# Mutating a nanobody against a Paenibacillus transposase

A tryptophan in a loop was the landmark of the site on this target, a Paenibacillus transposase, or possibly one domain of it. On one side lay aliphatic residues from the strands, and on the other a helical surface mixing aromatic and charged side chains.

Target sequence: MKNHIRVNGRLLQTNKKFSALKLRQKEWIASLLRSKTISLMLEHQRQLKRPEREWILQETLFAIEQKGIWIPDCEVSRYYDSKVQQYYKSFYKQQALSEDNSSSN

Starting nanobody: EVQLVESGGGLVQPGGSLRLSCAASGGISSDARLGWFRQAPGKEREFVAAIKLSDGLTAYADSVKGRFTISADNSKNTAYLQMNSLKPEDTAVYYCAKRGIFGWADWGQGTLVTVSS

This is the structural model for those sequences.
Amino acid sequence: MKNHIRVNGRLLQTNKKFSALKLRQKEWIASLLRSKTISLMLEHQRQLKRPEREWILQETLFAIEQKGIWIPDCEVSRYYDSKVQQYYKSFYKQQALSEDNSSSN
Amino acid sequence: EVQLVESGGGLVQPGGSLRLSCAASGGISSDARLGWFRQAPGKEREFVAAIKLSDGLTAYADSVKGRFTISADNSKNTAYLQMNSLKPEDTAVYYCAKRGIFGWADWGQGTLVTVSS
């Protein structure tokens, strides 16, 4: 069975890429990863450690499963790894803007 | 295919500790993750903790971080959840599951943890 496996009557593509998801699915998954990362960074006020990123990944994978969306775990993990530094930069930019707004003449 | 059996639940006072075990029958790939979930009455099942067997990478829900510790003994095909500083909010049926290609599966039957005065 090349690149496919049958599970409970569903035919699942084992080499499905993140880019092959529907646009709305990609945007929704991206928003989950980003929002969970930023929220946890707000709480800890630092970059996340590996266990924290793993938690966010597992929460996101569970949400994907509950929506009935098929995507291999490694594709979501690879996507998250490729974006996490951007999420860190976004957090620190927001923190800098907040400090500027609280500094009044 | 694997079967998971939880044990170690019980009644404990707030501030107390329990250690849950998740014993796996059959082979488990070293790439697998074992995880703990919990479900309180009237609530959805929620993630508690997971461990990747190959390298020991752990993940914890923020609500249990610092109080719960997941570990594994690969020679016994067993994962453990050490639960310290227990609160009434931790009262739930705790389930073990394995993360396969197609999501969390091979759910155990559950073990009840009650935290009450």
């Amino acid at each position: 069975m090349k690149n496919h496996i049958r599970v409970n009557g569903r035919l699942l593509q084992t080499n499905k890429k993140f880019s092959a998801l529907k646009l709305r699915q990609k945007e929704w998954i991206a928003s989950l990863l980003r929002s969970k990362t930023i929220s946890l960074m707000l709480e800890h006020q630092r970059q996340l450690k590996r266990p924290e990123r793993e938690w966010i990944l597992q929460e996101t994978l569970f949400a994907i499963e509950q929506k009935g969306i098929w995507i291999p775990d490694c594709e979501v993990s690879r996507y998250y790894d490729s974006k996490v530094q951007q999420y860190y930069k976004s957090f620190y930019k927001q923190q800098a803007l907040s400090e500027d707004n609280s500094s009044s003449n | 295919e694997v079967q998971l059996v939880e044990s170690g639940g019980g009644l404990v006072q707030p501030g107390g500790s329990l250690r849950l075990s998740c014993a796996a029958s059959g082979g488990i790939s070293s790439d697998a993750r074992l995880g703990w979930f919990r479900q309180a009455p009237g609530k959805e099942r929620e993630f508690v903790a997971a461990i990747k067997l190959s390298d020991g990478l752990t993940a914890y829900a923020d609500s249990v971080k610092g109080r719960f510790t997941i570990s594994a003994d690969n020679s016994k095909n067993t994962a453990y959840l050490q639960m310290n500083s227990l609160k009434p909010e931790d009262t739930a049926v705790y389930y073990c599951a394995k993360r396969g290609i197609f999501g969390w599966a091979d759910w155990g039957q559950g073990t009840l943890v009650t935290v009450s005065s």

All structures and effects on binding described here were computed, so they are informed estimates rather than measurements. Residues are numbered sequentially along each chain, not by an antibody scheme.

At the start, the binder's CDR3 reached the target's W70 and the nearby strands, while CDR1, CDR2 and the framework faced the helices. Each mutant was made from the template, the best design up to that point, and compared with it.

## R33->Q

The mutation R33->Q left predicted binding about the same. In CDR1, a salt bridge to the target's E54 became a hydrogen bond, and the binder's F102 lost touch with the target's I5. A neutral polar partner apparently sufficed for E54, but the template was kept.

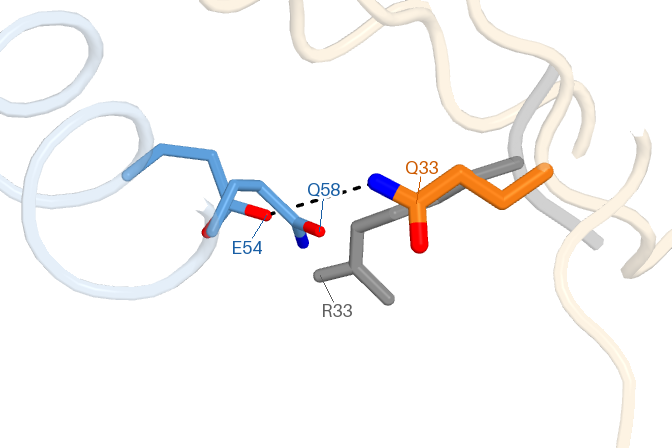
R33->Q near the target's E54 and Q58, with the old side chain gray, the new one orange and target residues blue. Throughout, dashed lines are the polar contacts of just the one model drawn; the text goes by what most predictions agree on, which may be fewer bonds.

## L57->Y

The binder bearing L57->Y was predicted to engage the target far less tightly than the template. This CDR2 leucine had rested against the target's R50 and E54, whose side chains offer nonpolar stems beneath their charged tips. The mutant could not be placed reliably, so any conflict with the larger, hydroxyl-bearing ring remained conjecture.

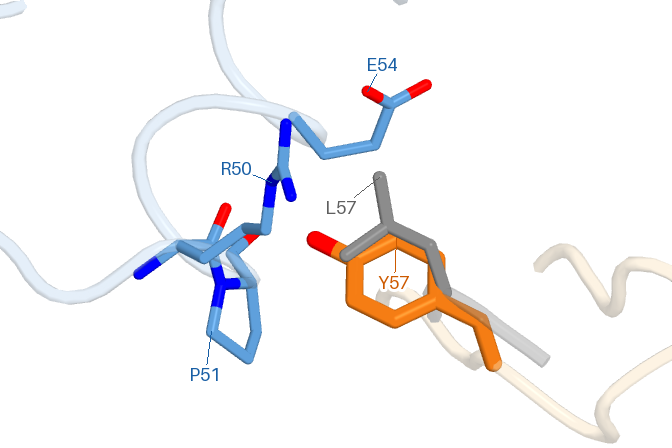
L57->Y beside the target's R50, P51 and E54.

## D55->E + L57->Y + R99->I

For D55->E + L57->Y + R99->I, binding was expected to fall sharply, and no dependable complex emerged. The binder's D55 had paired with the target's R50, and its R99, in CDR3, with the target's E65 and D73. Isoleucine cannot form salt bridges, but L57->Y alone had already caused a comparable loss.

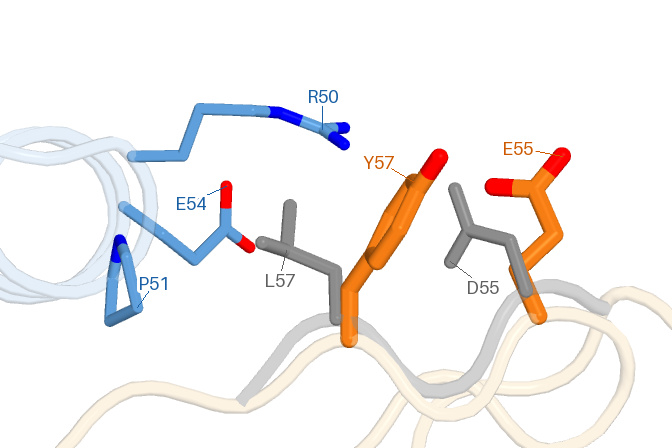
L57->Y and D55->E overlaid on the earlier pose, near the target's R50, P51 and E54.

## G103->R

G103->R enhanced predicted binding. The CDR3 glycine had only grazed the target's E65, whereas arginine lay against both V7 and E65, plausibly suiting them with its long stem and positive tip. The binder's I101 gained contact with the target's P72 and a backbone-to-backbone hydrogen bond with D73, while the binder's F102 traded the target's V7 for I71. This mutant became the template.

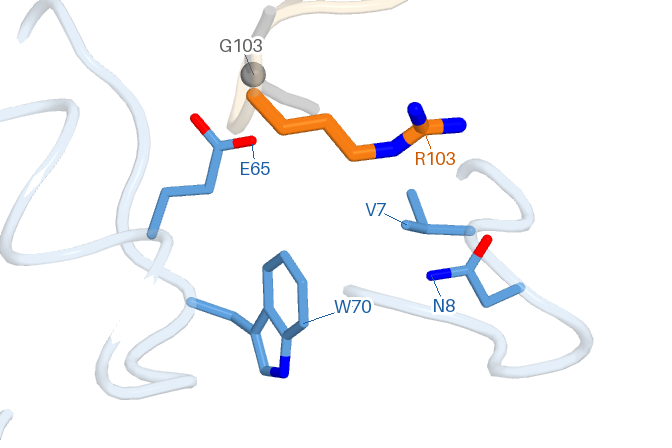
G103->R among the target's V7, N8, E65 and W70.

## L57->F

With L57->F, the modelled binder held the target less tightly than the template did. Leucine in the new template touched the target's R50, P51 and E54, and phenylalanine kept only R50 and E54. The flat ring perhaps fitted less well in this setting, and a new contact between the binder's R103 and the target's W70 did not compensate.

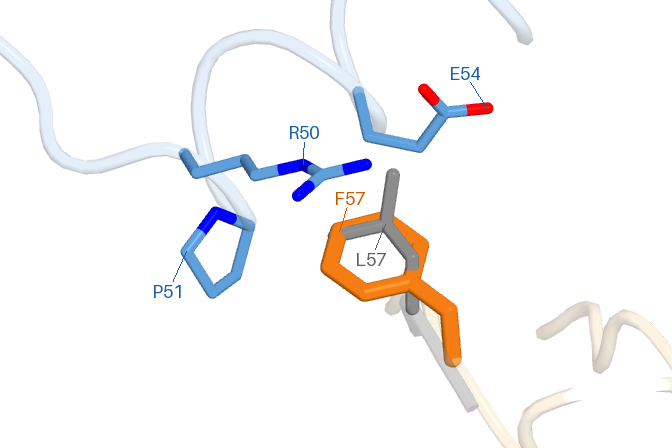
L57->F against the target's R50, P51 and E54.

## A59->K + R99->Y + G100->F

Binding was expected to drop steeply for A59->K + R99->Y + G100->F, whose position on the target was unresolved. The mutations put a long lysine where a CDR2 alanine had met the target's E54 and W55, removed the charge pairing with its E65 and D73, and added bulk near D73. Their separate effects could not be distinguished.

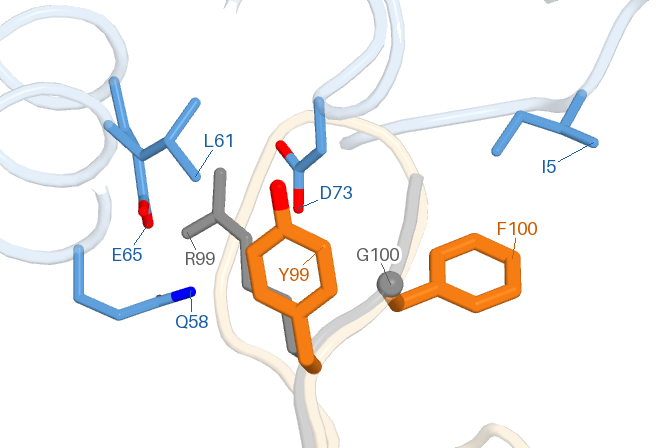
R99->Y and G100->F superposed on the earlier pose, with the target's I5, Q58, L61, E65 and D73.

## R33->K + R99->V + F102->Y

R33->K + R99->V + F102->Y greatly diminished predicted binding and left no trustworthy arrangement. Lysine preserved the charge facing the target's E54, but valine could not pair with its E65 or D73. Tyrosine added a hydroxyl to a ring that had nestled among the target's I5, L12, T14, W70, I71 and P72. Either CDR3 change could have been costly.

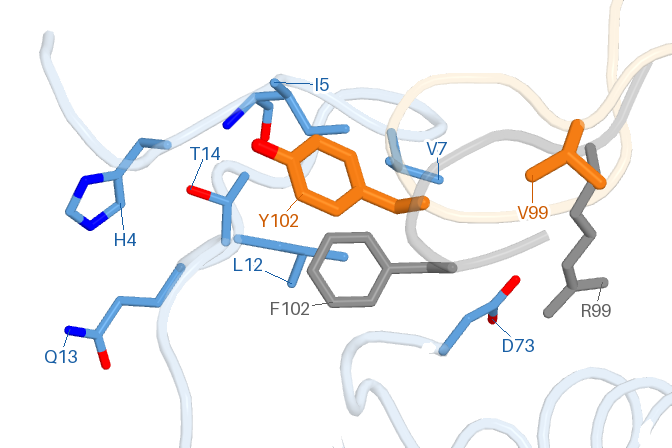
F102->Y and R99->V laid over the earlier pose, near the target's I5, V7, L12, T14 and D73.

## T58->A + I101->L + R103->P

The mutant carrying T58->A + I101->L + R103->P was predicted to bind much more weakly than the template, with no well-defined placement. The binder's T58, in CDR2, had made little contact, but its I101 had met the target's T14, P72 and D73, and its R103 the target's V7 and E65. Proline may have distorted CDR3, although no single mutation could be blamed.

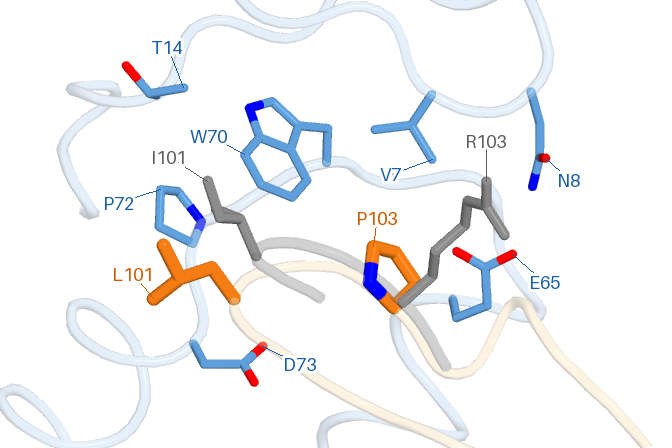
R103->P and I101->L with the target's V7, T14, E65, W70, P72 and D73.

## L57->T

For L57->T, the model expected binding to fall. Threonine retained the target's E54 but lost R50 and P51, suggesting that it was too short to cover this patch. The binder's R103 again gained the target's W70 without offsetting the loss.

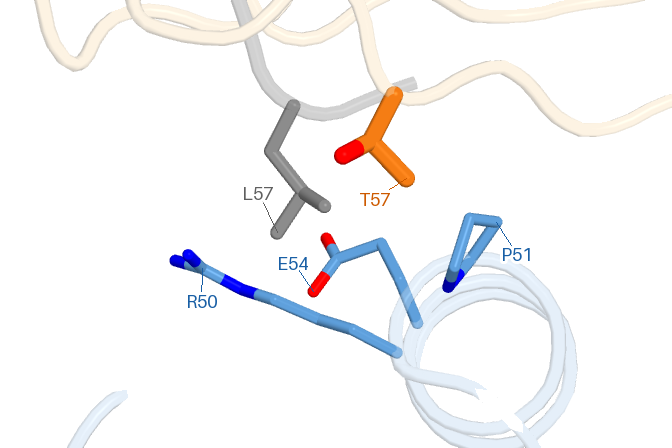
L57->T facing the target's R50, P51 and E54.

## A59->H + G100->R + F102->W

A59->H + G100->R + F102->W reduced predicted binding. Histidine hydrogen-bonded to the target's W55 and touched E59 but gave up E54, while arginine scarcely reached D73. The new tryptophan met the target's V7, L12 and W70, losing phenylalanine's contacts with I5, T14, I71 and P72. A poorer fit there was plausible but unproven, especially as the binder's R33, F47 and L57 also changed contacts.

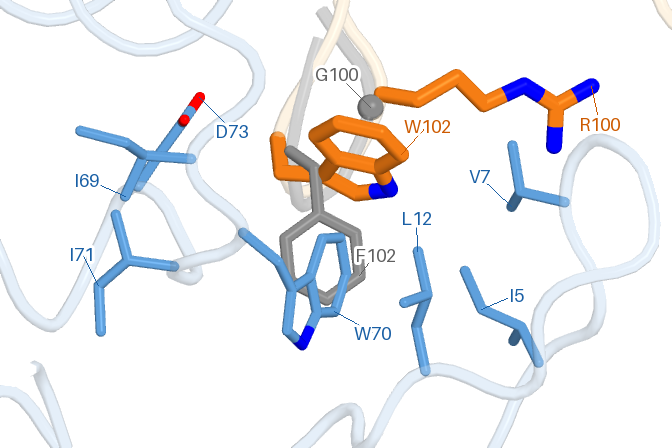
F102->W and G100->R near the target's I5, V7, L12, W70, I71 and D73.

## T58->P + F102->P + R103->G

The binder with T58->P + F102->P + R103->G was computed to engage far more weakly than the template and could not be located with confidence. It lacked both the ring that had met the target's L12 and W70 and the arginine beside its V7 and E65. The starting design had tolerated that glycine, so the prolines, which constrain the backbone, probably contributed.

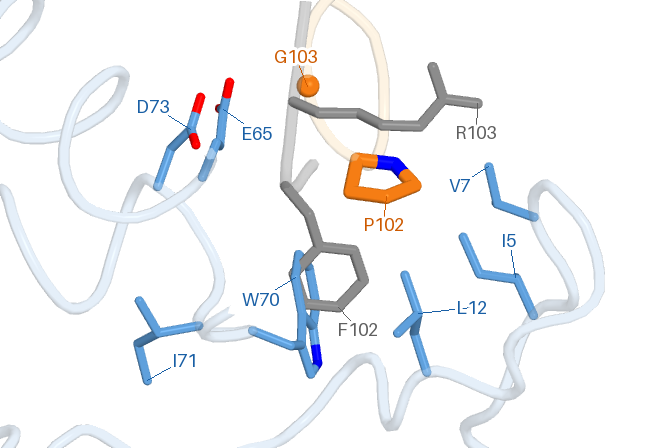
F102->P and R103->G with the target's I5, V7, L12, E65, W70 and I71.

## T58->Y

For T58->Y, binding was expected to hold. Threonine had only brushed the target's P51 and E54, and tyrosine settled against P51. Aromatic rings often pair well with proline, but this contact brought no clear benefit and was not carried forward.

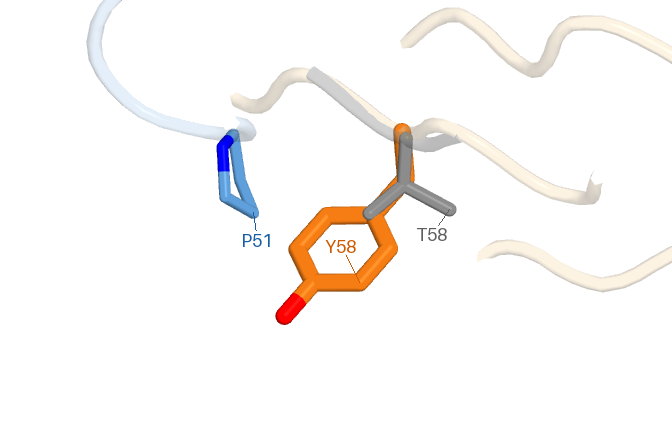
T58->Y next to the target's P51.

## R99->K

R99->K severely diminished predicted binding, leaving the complex ill defined. Arginine had formed salt bridges with the target's E65 and D73. Lysine kept the charge, so the result suggested a need for arginine's reach and broad guanidinium group, consistent with the large losses in the earlier mutants that replaced it.

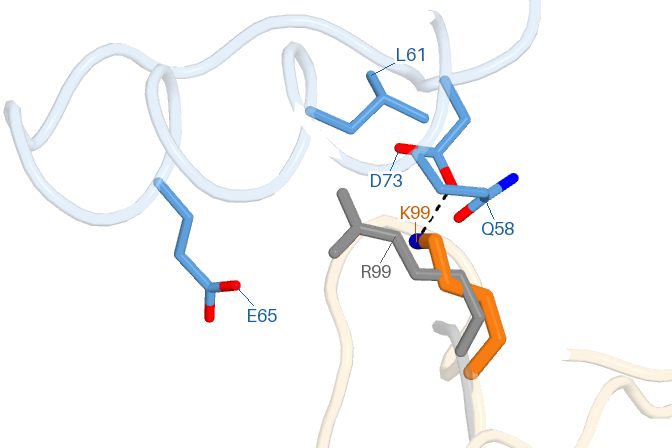
R99->K among the target's Q58, L61, E65 and D73.

## L57->W

The binder bearing L57->W was predicted to engage less tightly than the template. Tryptophan covered the target's R50 and P51 but lost E54, perhaps because its broad ring fitted the patch differently. Added contacts, from the binder's A61 to the target's W55 and from its R103 to the target's W70, did not make up the difference.

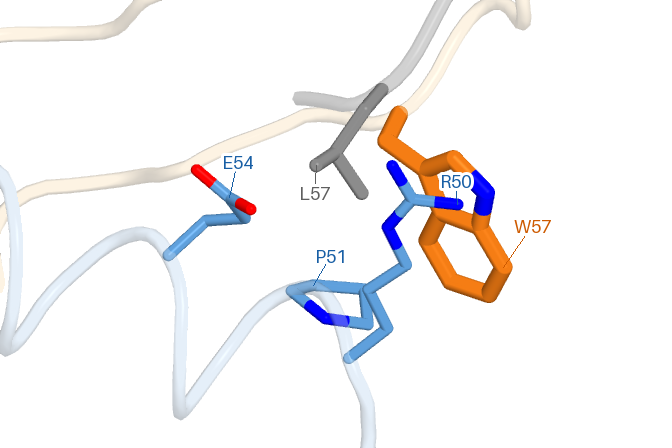
L57->W beside the target's R50, P51 and E54.

## L57->H

For L57->H, binding was expected to fall a long way, and no reliable binding mode was found. Histidine, like tyrosine, placed a polar ring where leucine had met the target's R50, P51 and E54. Their shared outcome suggested that such rings suited this patch poorly.

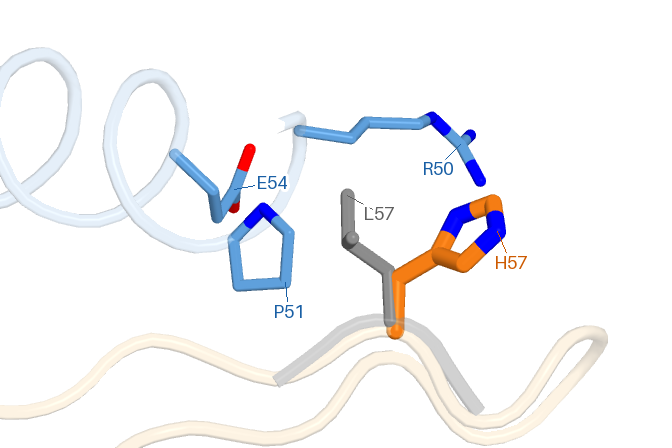
L57->H overlaid on the earlier pose, beside the target's R50, P51 and E54.

## D55->E + L57->F + W104->Y

D55->E + L57->F + W104->Y enhanced predicted binding. The longer acid kept the salt bridge to the target's R50, and phenylalanine now touched R50, P51 and E54 together. In CDR3, tyrosine preserved the backbone hydrogen bond to the target's E65 and added contact with F62. The binder's F47 moved from the target's W55 and Q58 to F62, its R33 gained the target's Q58 and a salt bridge to D73, and its A59 lost the target's E54.

Because L57->F alone had been unfavorable, the gain presumably depended on one or both accompanying mutations. All three entered the template.

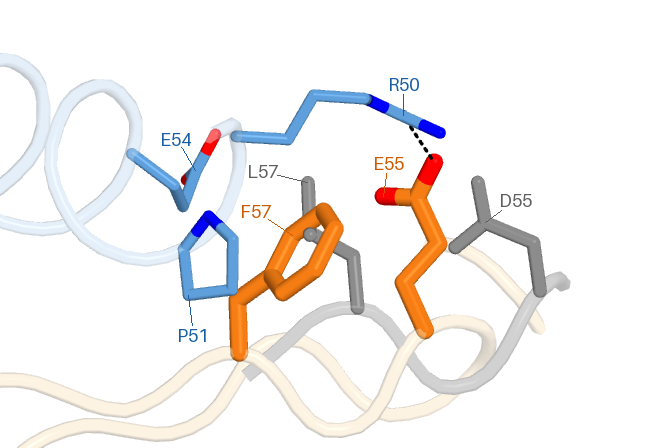
L57->F and D55->E with the target's R50, P51 and E54.

## T58->A

The binder bearing T58->A was predicted to engage more tightly than the template, and replaced it. Threonine had skimmed the target's W55 and Q58, and alanine only skimmed W55. Elsewhere, the binder's K52 gained contact with the target's E54, while its R33 lost the salt bridge to the target's D73. These contacts did not readily explain the gain.

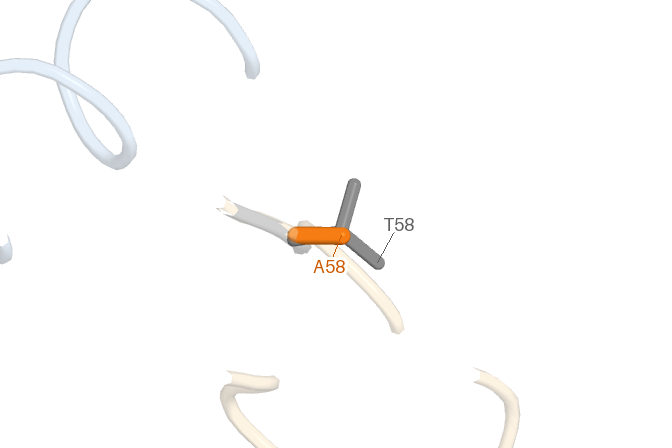
T58->A, with no target residue close enough to be drawn.

## G100->S

For G100->S, the model expected binding to hold. Serine, like glycine, made only marginal contact with the target's D73, and the binder's F102 lost the target's V7. A small side chain seemed tolerable at this CDR3 position, but the template retained glycine.

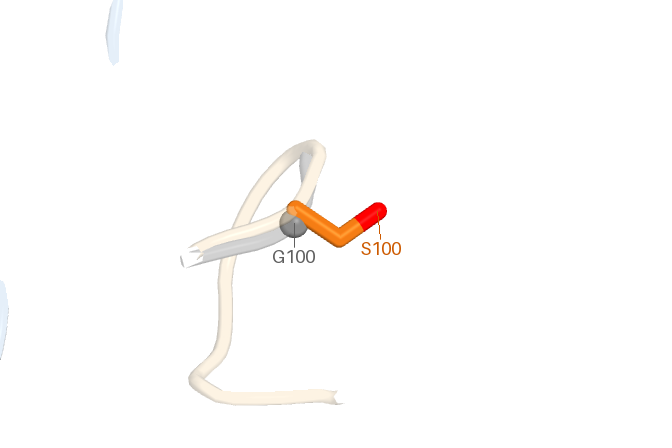
G100->S, with no target residue near enough to appear.

## A50->G

A50->G left predicted binding essentially unaffected. Both residues lay at the fringe of the target's Q58, so this CDR2 methyl group apparently contributed little. The template was unchanged.

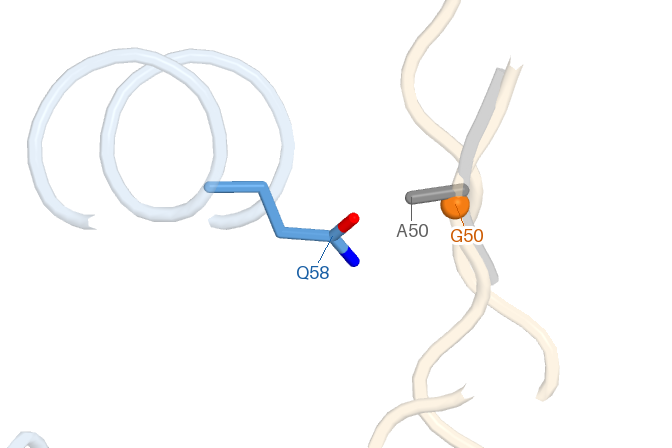
A50->G near the target's Q58.

## The final design

The best design carried D55->E + L57->F + T58->A + G103->R + W104->Y. It was predicted to bind far better than the starting nanobody, through a confidently modelled interface.

Final sequence: EVQLVESGGGLVQPGGSLRLSCAASGGISSDARLGWFRQAPGKEREFVAAIKLSEGFAAYADSVKGRFTISADNSKNTAYLQMNSLKPEDTAVYYCAKRGIFRYADWGQGTLVTVSS

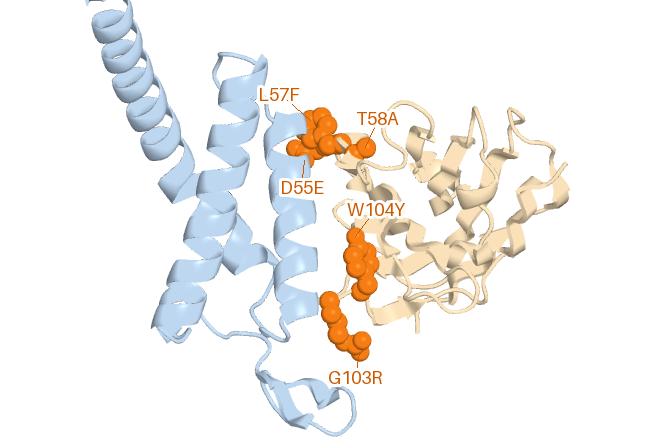
The whole final complex, with the target pale blue, the binder pale orange and side chains that differ from the start as orange spheres.

## What the predictions favored

The predictions favored an interface centered on CDR3. Binder position 99 called for arginine to bridge the target's E65 and D73, and even lysine was a poor substitute. Arginine was also preferred to glycine at 103, against the target's V7, E65 and W70. Between them, the binder's I101 met the target's T14 and P72 and hydrogen-bonded to the D73 backbone, while its F102 occupied the hydrophobic patch of I5, V7, L12, W70 and I71. Neither was mutated alone, but every combination replacing either fared worse.

On the helices, the favored design set the binder's F37, F47 and Y104 against the target's F62, an acid at binder position 55 against the target's R50, and a charged or polar residue at 33 against the target's E54. Position 57 preferred a medium-sized nonpolar side chain spanning the target's R50, P51 and E54: leucine, or phenylalanine when accompanied by D55->E + W104->Y. Alanine was favored at 58 in that background, and binder positions 50 and 100 tolerated small substitutions.

The predictions argued against replacing the binder's R99, against tyrosine, histidine, threonine or tryptophan at 57 and, less directly, against proline at 102 or 103.